# Mutating a minibinder against ribonuclease M5

The target is ribonuclease M5 from Bacillaceae.

Target sequence: MTRKSIKEIIVVEGKNDTLKLRRYFDCDTIETNGSAVSFAVIERVRLANARRGVIVFTDPDFPGGKIRQTIDDEVSGVKHAFLPKEAAKDEQKGKIGIEHAALADLQHALEHAKVSYSEEEAKTFVTSDDLLQAGLTAGEGARRKRERLGIILGIGYANAKQLEKRLRQFQISRQEWADAVNKLEKELRDDNE

Starting binder, 63 residues: MAKEILDQYDNGIISEKEALALLIKLYGDKVSLETYKEALFEVALSGVTPEDAEKKLEEAANQ

A model of the two together, with the target as the first chain:
């Protein structure tokens, strides 16, 4: 069986992540080897992004978030893939990491990878009123809705405030928003039945 | 009471700065600044529940 090829270079935290991804995909990686991303790694990412594009794919935890933020701040136009925390959890050992995820979850995250836009480039298509009207901010069940929406859109979990920022950061269109909200409502109806 | 602060932060009622200040009032220097920031990040962006983040803060304060 030929592994699916991924054009972009995937930025990961360490060697175990590379080994996991290469098990399932024909891909190349850059390893940061910790949350303190060195200047040399940033320059490799910058070159890789200019030539092939980059997907940042780090663990859904605080160190992974620091890596993601550092690269996003230093290199414009990178893509981001998000793995839900539950998909990254090793239940037996209590560890969190991409290296623990199933193929389907890794594939979903990578397929939904999205380009990050700077504040200067980004426009607001989805407003705080839209979030409130969809029940994504305050009230009972809002957290669960945001969790499900993050999976549907491939933008990761975000609290009410960060969700506004991420929808803008990834330039989620009105059509993408409408489709995602419809899918969310269907999922919630099915859970209640 | 940390759960209530973290709920408000999760729902966007208070800012990260406000949540941090309130958590520091509860635990002071028993919890490091990095641990506070980690808990807030995990609630905001990693899907950790306010309940679980409160438990982590309480565990850190008691060590």

All structures and binding outcomes here are computed by a model, not measured.

## 1. Leu45 to asparagine

Swap in asparagine for the binder's Leu45, and predicted binding stays level with the incumbent, here the starting design. On the binder's third helix, the leucine rests against the target's Ala158 and Gln162. Asparagine gives these up and hydrogen-bonds to the target's Arg166. With other contacts shifting along the helix, the trade seems to come out even, and leucine stays.

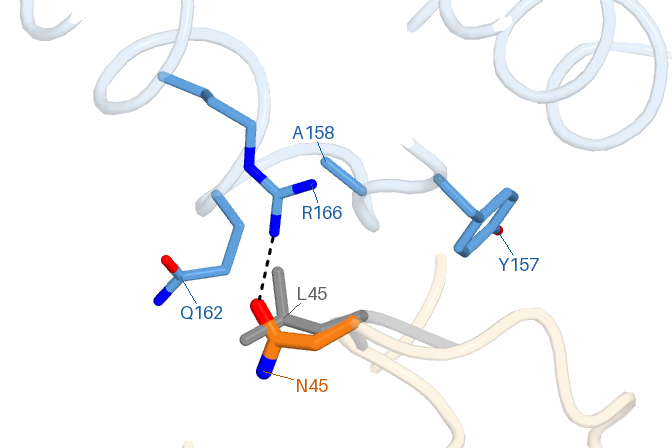
Asparagine (orange) in place of Leu45 (gray), with the target's Tyr157, Ala158, Gln162 and Arg166 in blue. Each close-up shows one of several predicted models, with close polar atoms joined by dashes; a bond that most other predictions lack is treated as absent in the text.

## 2. Leu45 to alanine

The mutant with alanine in place of Leu45 shows a predicted loss in affinity. Alanine drops leucine's contacts with the target's Ala158 and Gln162 and only grazes its Tyr157 and Arg166. Unlike asparagine, a lone methyl group probably offers nothing in return. The incumbent stands.

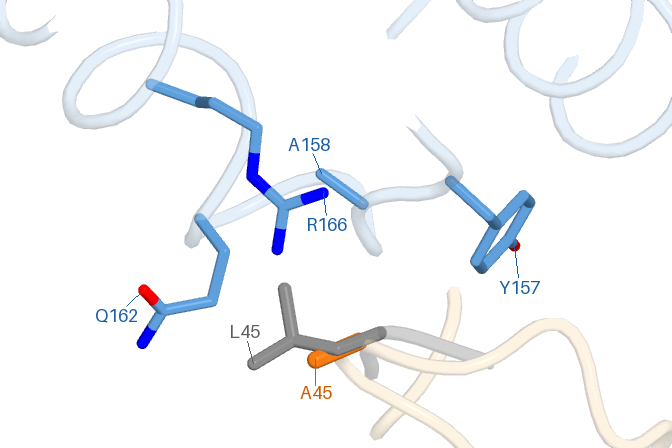
Alanine in place of Leu45, with the target's Tyr157, Ala158, Gln162 and Arg166.

## 3. Glu34 to aspartate

Per the model, aspartate in place of the binder's Glu34 probably does not alter affinity. This third-helix glutamate only brushes the target's Phe62, and the shorter aspartate has no lasting contact at all. There seems to be little to lose here, and the mutation is not kept.

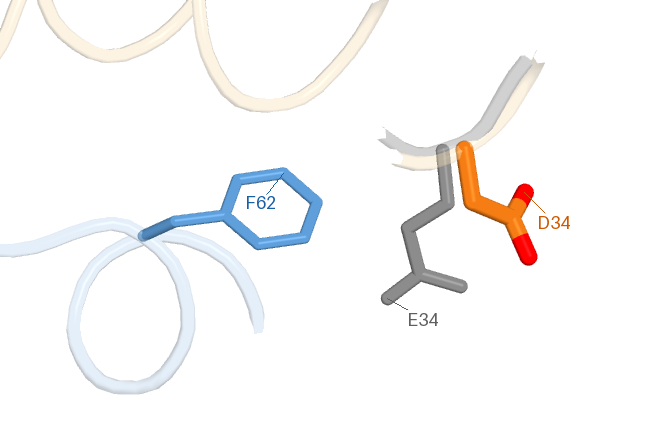
Aspartate in place of Glu34, with the target's Phe62.

## 4. Asp10 to glutamate

With glutamate in place of Asp10, the binder's predicted hold is weaker. From the first helix, Asp10 forms salt bridges with the target's Arg143 and Arg146 and a hydrogen bond with its Tyr157, while the binder's backbone here bonds to Arg146 and to the backbone of the target's Ala160.

Glutamate preserves most of this and leans on Arg143, but the backbone bond to Arg146 goes. The extra methylene may crowd a network sized for aspartate, which stays.

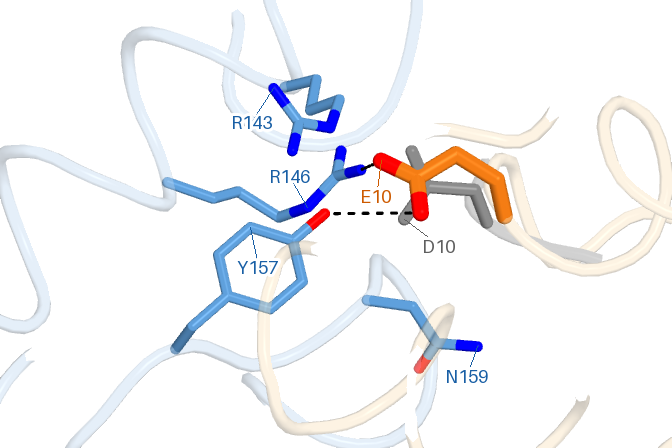
Glutamate in place of Asp10, with the target's Arg143, Arg146, Tyr157 and Asn159.

## 5. Glu38 to lysine

Put lysine in place of the binder's Glu38, and it is expected to bind much like the incumbent. Either side chain reaches from the third helix to lie against the target's Phe62. Since reversing the charge makes no evident difference, that contact probably uses the carbon stem both residues share. The mutation is set aside.

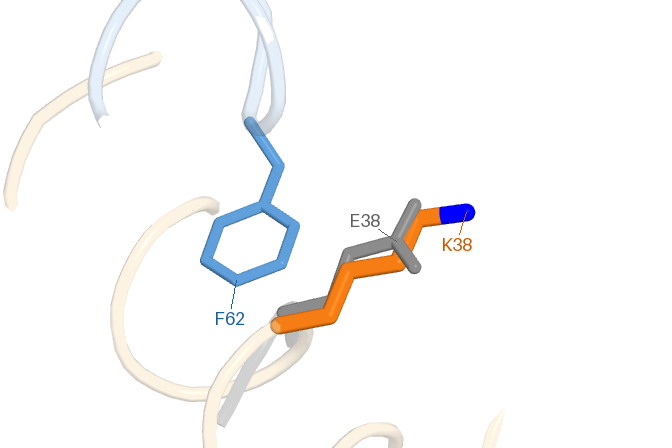
Lysine in place of Glu38, with the target's Phe62.

## 6. Tyr9 to phenylalanine

Phenylalanine in place of the binder's Tyr9 gives no computed change in affinity. This first-helix residue hydrogen-bonds to the target's Asn159 through its backbone, which phenylalanine does equally well. The tyrosine hydroxyl looks dispensable, but with nothing gained, the incumbent is unchanged.

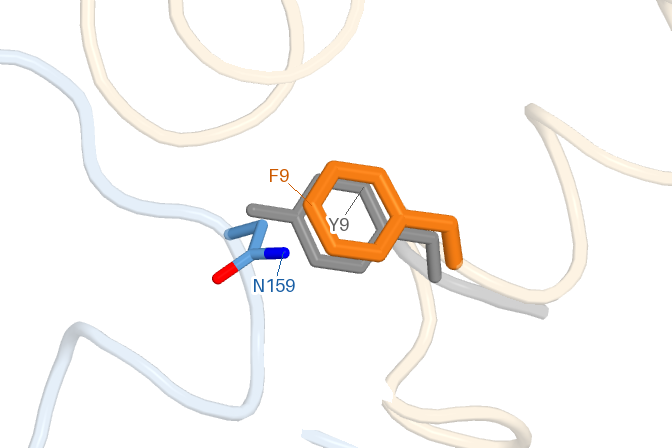
Phenylalanine in place of Tyr9, with the target's Asn159.

## 7. Leu45 to phenylalanine

The model suggests that phenylalanine in place of the binder's Leu45 leaves affinity about the same. The ring keeps the contact with the target's Gln162 and exchanges Ala158 for Arg166. As with asparagine, reaching that arginine may make up for what is lost. Leucine remains.

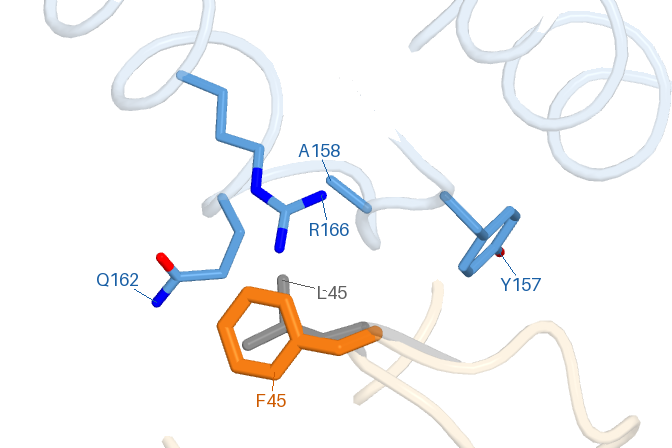
Phenylalanine in place of Leu45, with the target's Tyr157, Ala158, Gln162 and Arg166.

## 8. Asp10 to tyrosine

In the mutant with tyrosine in place of Asp10, the binder's predicted hold is far weaker. The model cannot place this binder reliably, so there are no new contacts to read. A bulky, neutral ring cannot reproduce aspartate's salt bridges to the target's Arg143 and Arg146, which is a likely cause. The mutation is dropped.

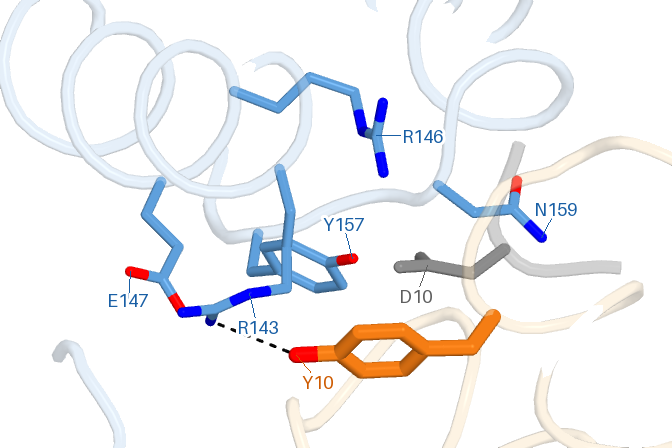
Tyrosine in place of Asp10, with the target's Arg143, Arg146, Glu147, Tyr157 and Asn159.

## 9. Phe41 to methionine

Swap in methionine for Phe41, and the design ends up a much weaker binder in the prediction. The third-helix ring sits against the target's Asp61, Phe62 and Gly65, and methionine keeps only Phe62 and Gly65. Among other shifts, the binder's Leu45 comes away from the target's Ala158, and its Val48 from the target's Lys85.

A flat, rigid ring probably seats this helix in a way that a flexible chain cannot. Phenylalanine stays.

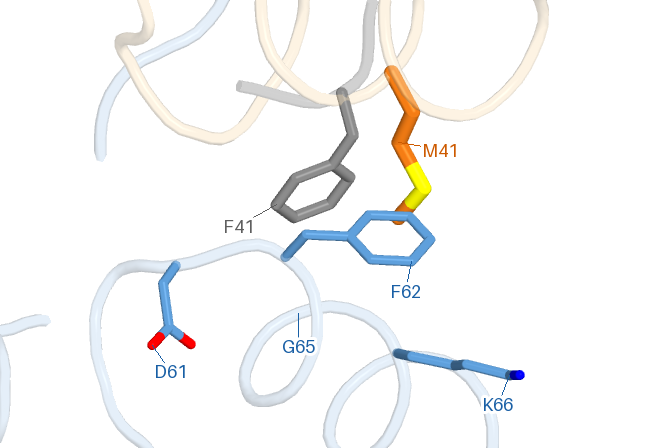
Methionine in place of Phe41, with the target's Asp61, Phe62, Gly65 and Lys66.

## 10. Glu38 to glycine

Glycine in place of the binder's Glu38 brings a predicted gain in affinity. Most of this position's contact with the target's Phe62 disappears, but its neighbors engage. The binder's Glu34 forms a salt bridge with the target's Lys66, and its Glu42 meets the target's Asp61 and hydrogen-bonds to the backbone of Phe62. The binder's Ser46 loses a hydrogen bond to the backbone of the target's Pro60.

Glycine usually destabilizes a helix, but here shedding a long side chain, which lysine did not do, may let the helix settle better around the target's Phe62. This mutant becomes the incumbent.

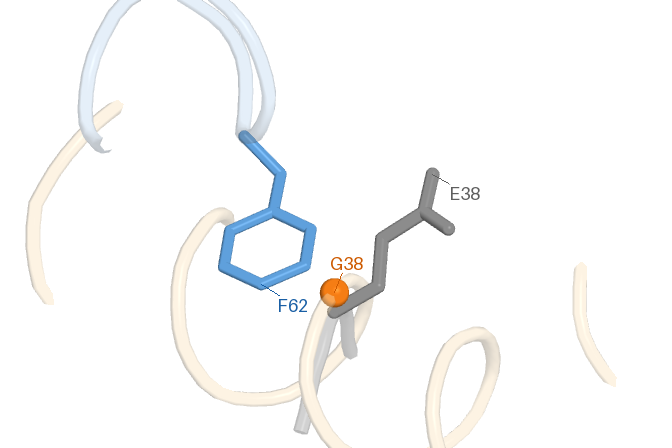
Glycine in place of Glu38, with the target's Phe62.

## 11. Asp10 to threonine

Per the model, threonine in place of the binder's Asp10 probably lowers affinity sharply. As with tyrosine, no trustworthy bound arrangement emerges. Threonine is small, so bulk alone cannot explain both results, and the shared loss of negative charge beside the target's Arg143 and Arg146 is the likelier reason. Aspartate stays.

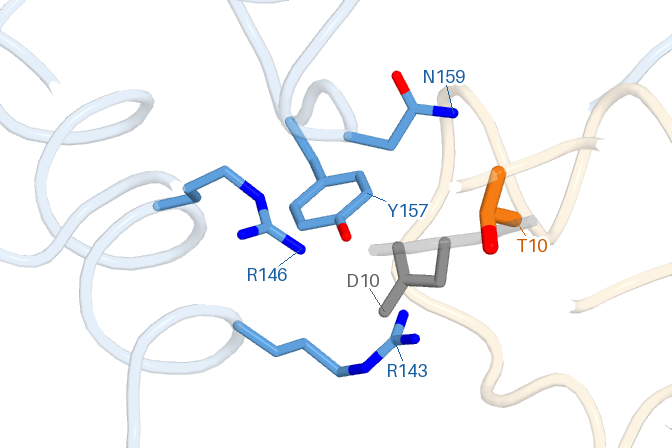
Threonine in place of Asp10, with the target's Arg143, Arg146, Tyr157 and Asn159.

## 12. Val48 to glutamine

With glutamine in place of Val48, the binder's modelled hold is stronger. In the loop after the third helix, both residues lie against the target's Lys85 and bond through their backbone to its Arg143. The new contact is nearby, where the binder's Pro50 now rests on Arg143.

A longer, polar side chain may suit these charged surroundings and let the loop adjust, though the contacts do not settle the cause. Gln48 joins Gly38 in the incumbent.

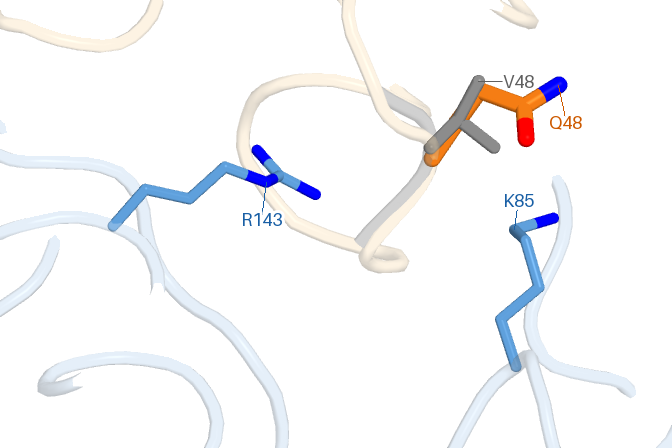
Glutamine in place of Val48, with the target's Lys85 and Arg143.

## 13. Leu45 to isoleucine

Put isoleucine in place of Leu45, and the result is a weaker predicted binder. Isoleucine still meets the target's Gln162, but loses Ala158 without picking up Arg166 as asparagine and phenylalanine did. Branching next to the backbone may give it a less suitable shape, despite having leucine's size. Leucine is retained.

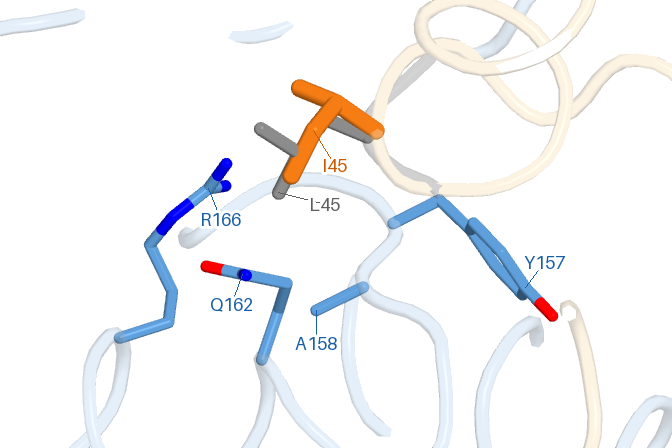
Isoleucine in place of Leu45, with the target's Tyr157, Ala158, Gln162 and Arg166.

## 14. Glu34 to aspartate, on the updated binder

Aspartate in place of the binder's Glu34 again yields no predicted change in affinity. This time the glutamate has a salt bridge to the target's Lys66 and a real contact with its Phe62, while aspartate only skims Phe62. The bridge apparently adds little, so it is unlikely to explain the Gly38 result by itself. Glutamate stays.

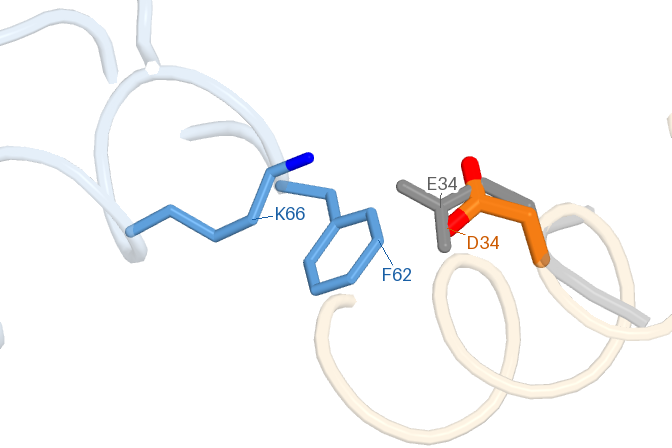
Aspartate in place of Glu34, with the target's Phe62 and Lys66.

## 15. Glu42 to aspartate

According to the model, aspartate in place of the binder's Glu42 likely reduces affinity. In the incumbent, this third-helix glutamate lies against the target's Asp61 and Phe62, hydrogen-bonds to the Phe62 backbone and forms a salt bridge with the target's Lys85.

Aspartate keeps only the hydrogen bond, and the binder's Pro50 also leaves the target's Arg143. The charge is the same, so reach is probably what matters. The mutation is discarded.

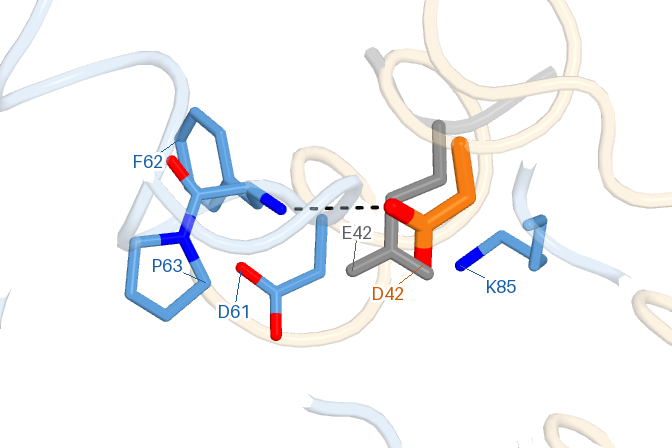
Aspartate in place of Glu42, with the target's Asp61, Phe62, Pro63 and Lys85.

## 16. Val43 to leucine

In the mutant with leucine in place of Val43, the binder's computed grip is weaker. Both residues, on the third helix, make only glancing contact with the target's Arg143, Tyr157 and Asn159. The contacts do not explain the loss, and valine stays.

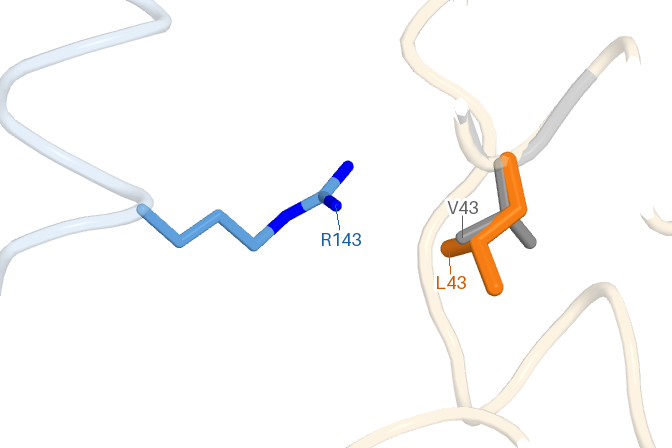
Leucine in place of Val43, with the target's Arg143.

## 17. Tyr9 to phenylalanine, on the updated binder

Swap in phenylalanine for the binder's Tyr9, and predicted binding once more matches the incumbent. The backbone hydrogen bond to the target's Asn159 persists, so the hydroxyl seems just as unimportant with Gly38 and Gln48 present. Tyrosine remains.

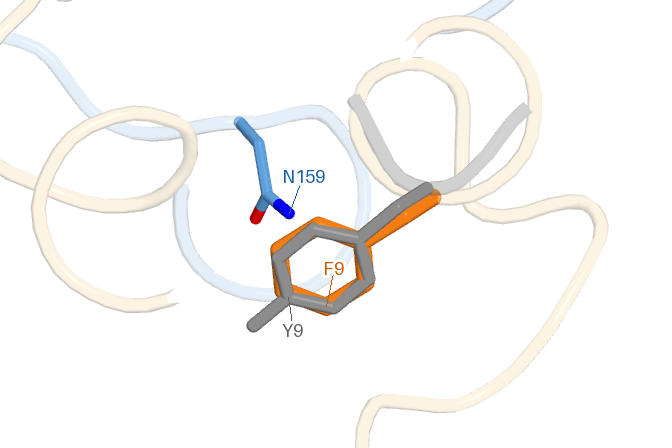
Phenylalanine in place of Tyr9, with the target's Asn159.

## 18. Tyr9 to tryptophan

Tryptophan in place of the binder's Tyr9 produces no change in modelled affinity. The larger ring adds no steady contact, and the backbone still bonds to the target's Asn159. The target seems indifferent to which of these aromatics sits here, and the incumbent stands.

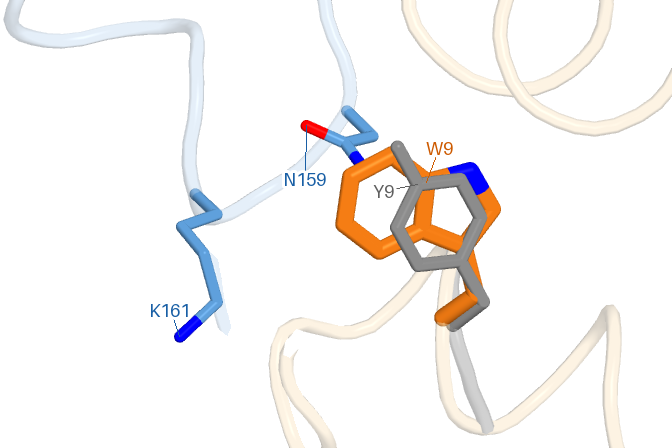
Tryptophan in place of Tyr9, with the target's Asn159 and Lys161.

## The resulting design

The best design carries glycine in place of Glu38 and glutamine in place of Val48. It is predicted to bind better than the starting binder, and the model is confident about its interface.

Final sequence: MAKEILDQYDNGIISEKEALALLIKLYGDKVSLETYKGALFEVALSGQTPEDAEKKLEEAANQ

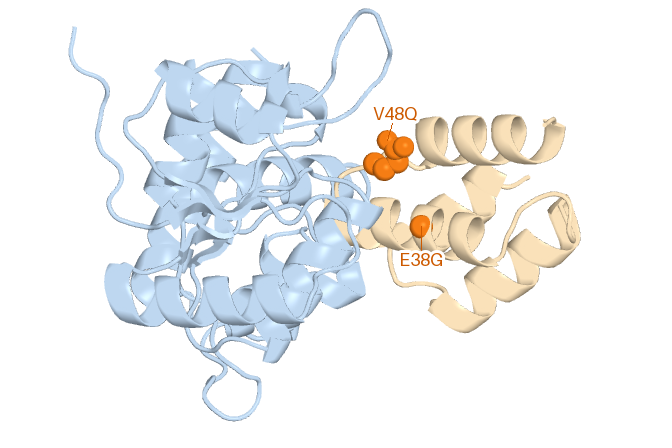
The final complex, with the target in pale blue, the binder in pale orange and the changed side chains as orange spheres.

## What this target wants

The predictions favor a binder anchored by aspartate at position 10, facing the target's Arg143, Arg146 and Tyr157, and by phenylalanine at 41, against the target's Phe62 and Gly65. They also favor a glutamate at 42, long enough to reach the target's Lys85. Binder position 45 needs a side chain that either spans the target's Ala158 and Gln162, as leucine does, or engages its Arg166.

Around these anchors, the model prefers glycine at binder position 38 and glutamine at 48. Position 34 accepts either acid, and position 9, which binds through its backbone, accepts each aromatic tried.

The changes to avoid, by these predictions, are above all an uncharged residue at 10 or methionine at 41. Lengthening Asp10, shortening Glu42, enlarging Val43 to leucine, and putting alanine or isoleucine at 45 are also expected to weaken binding.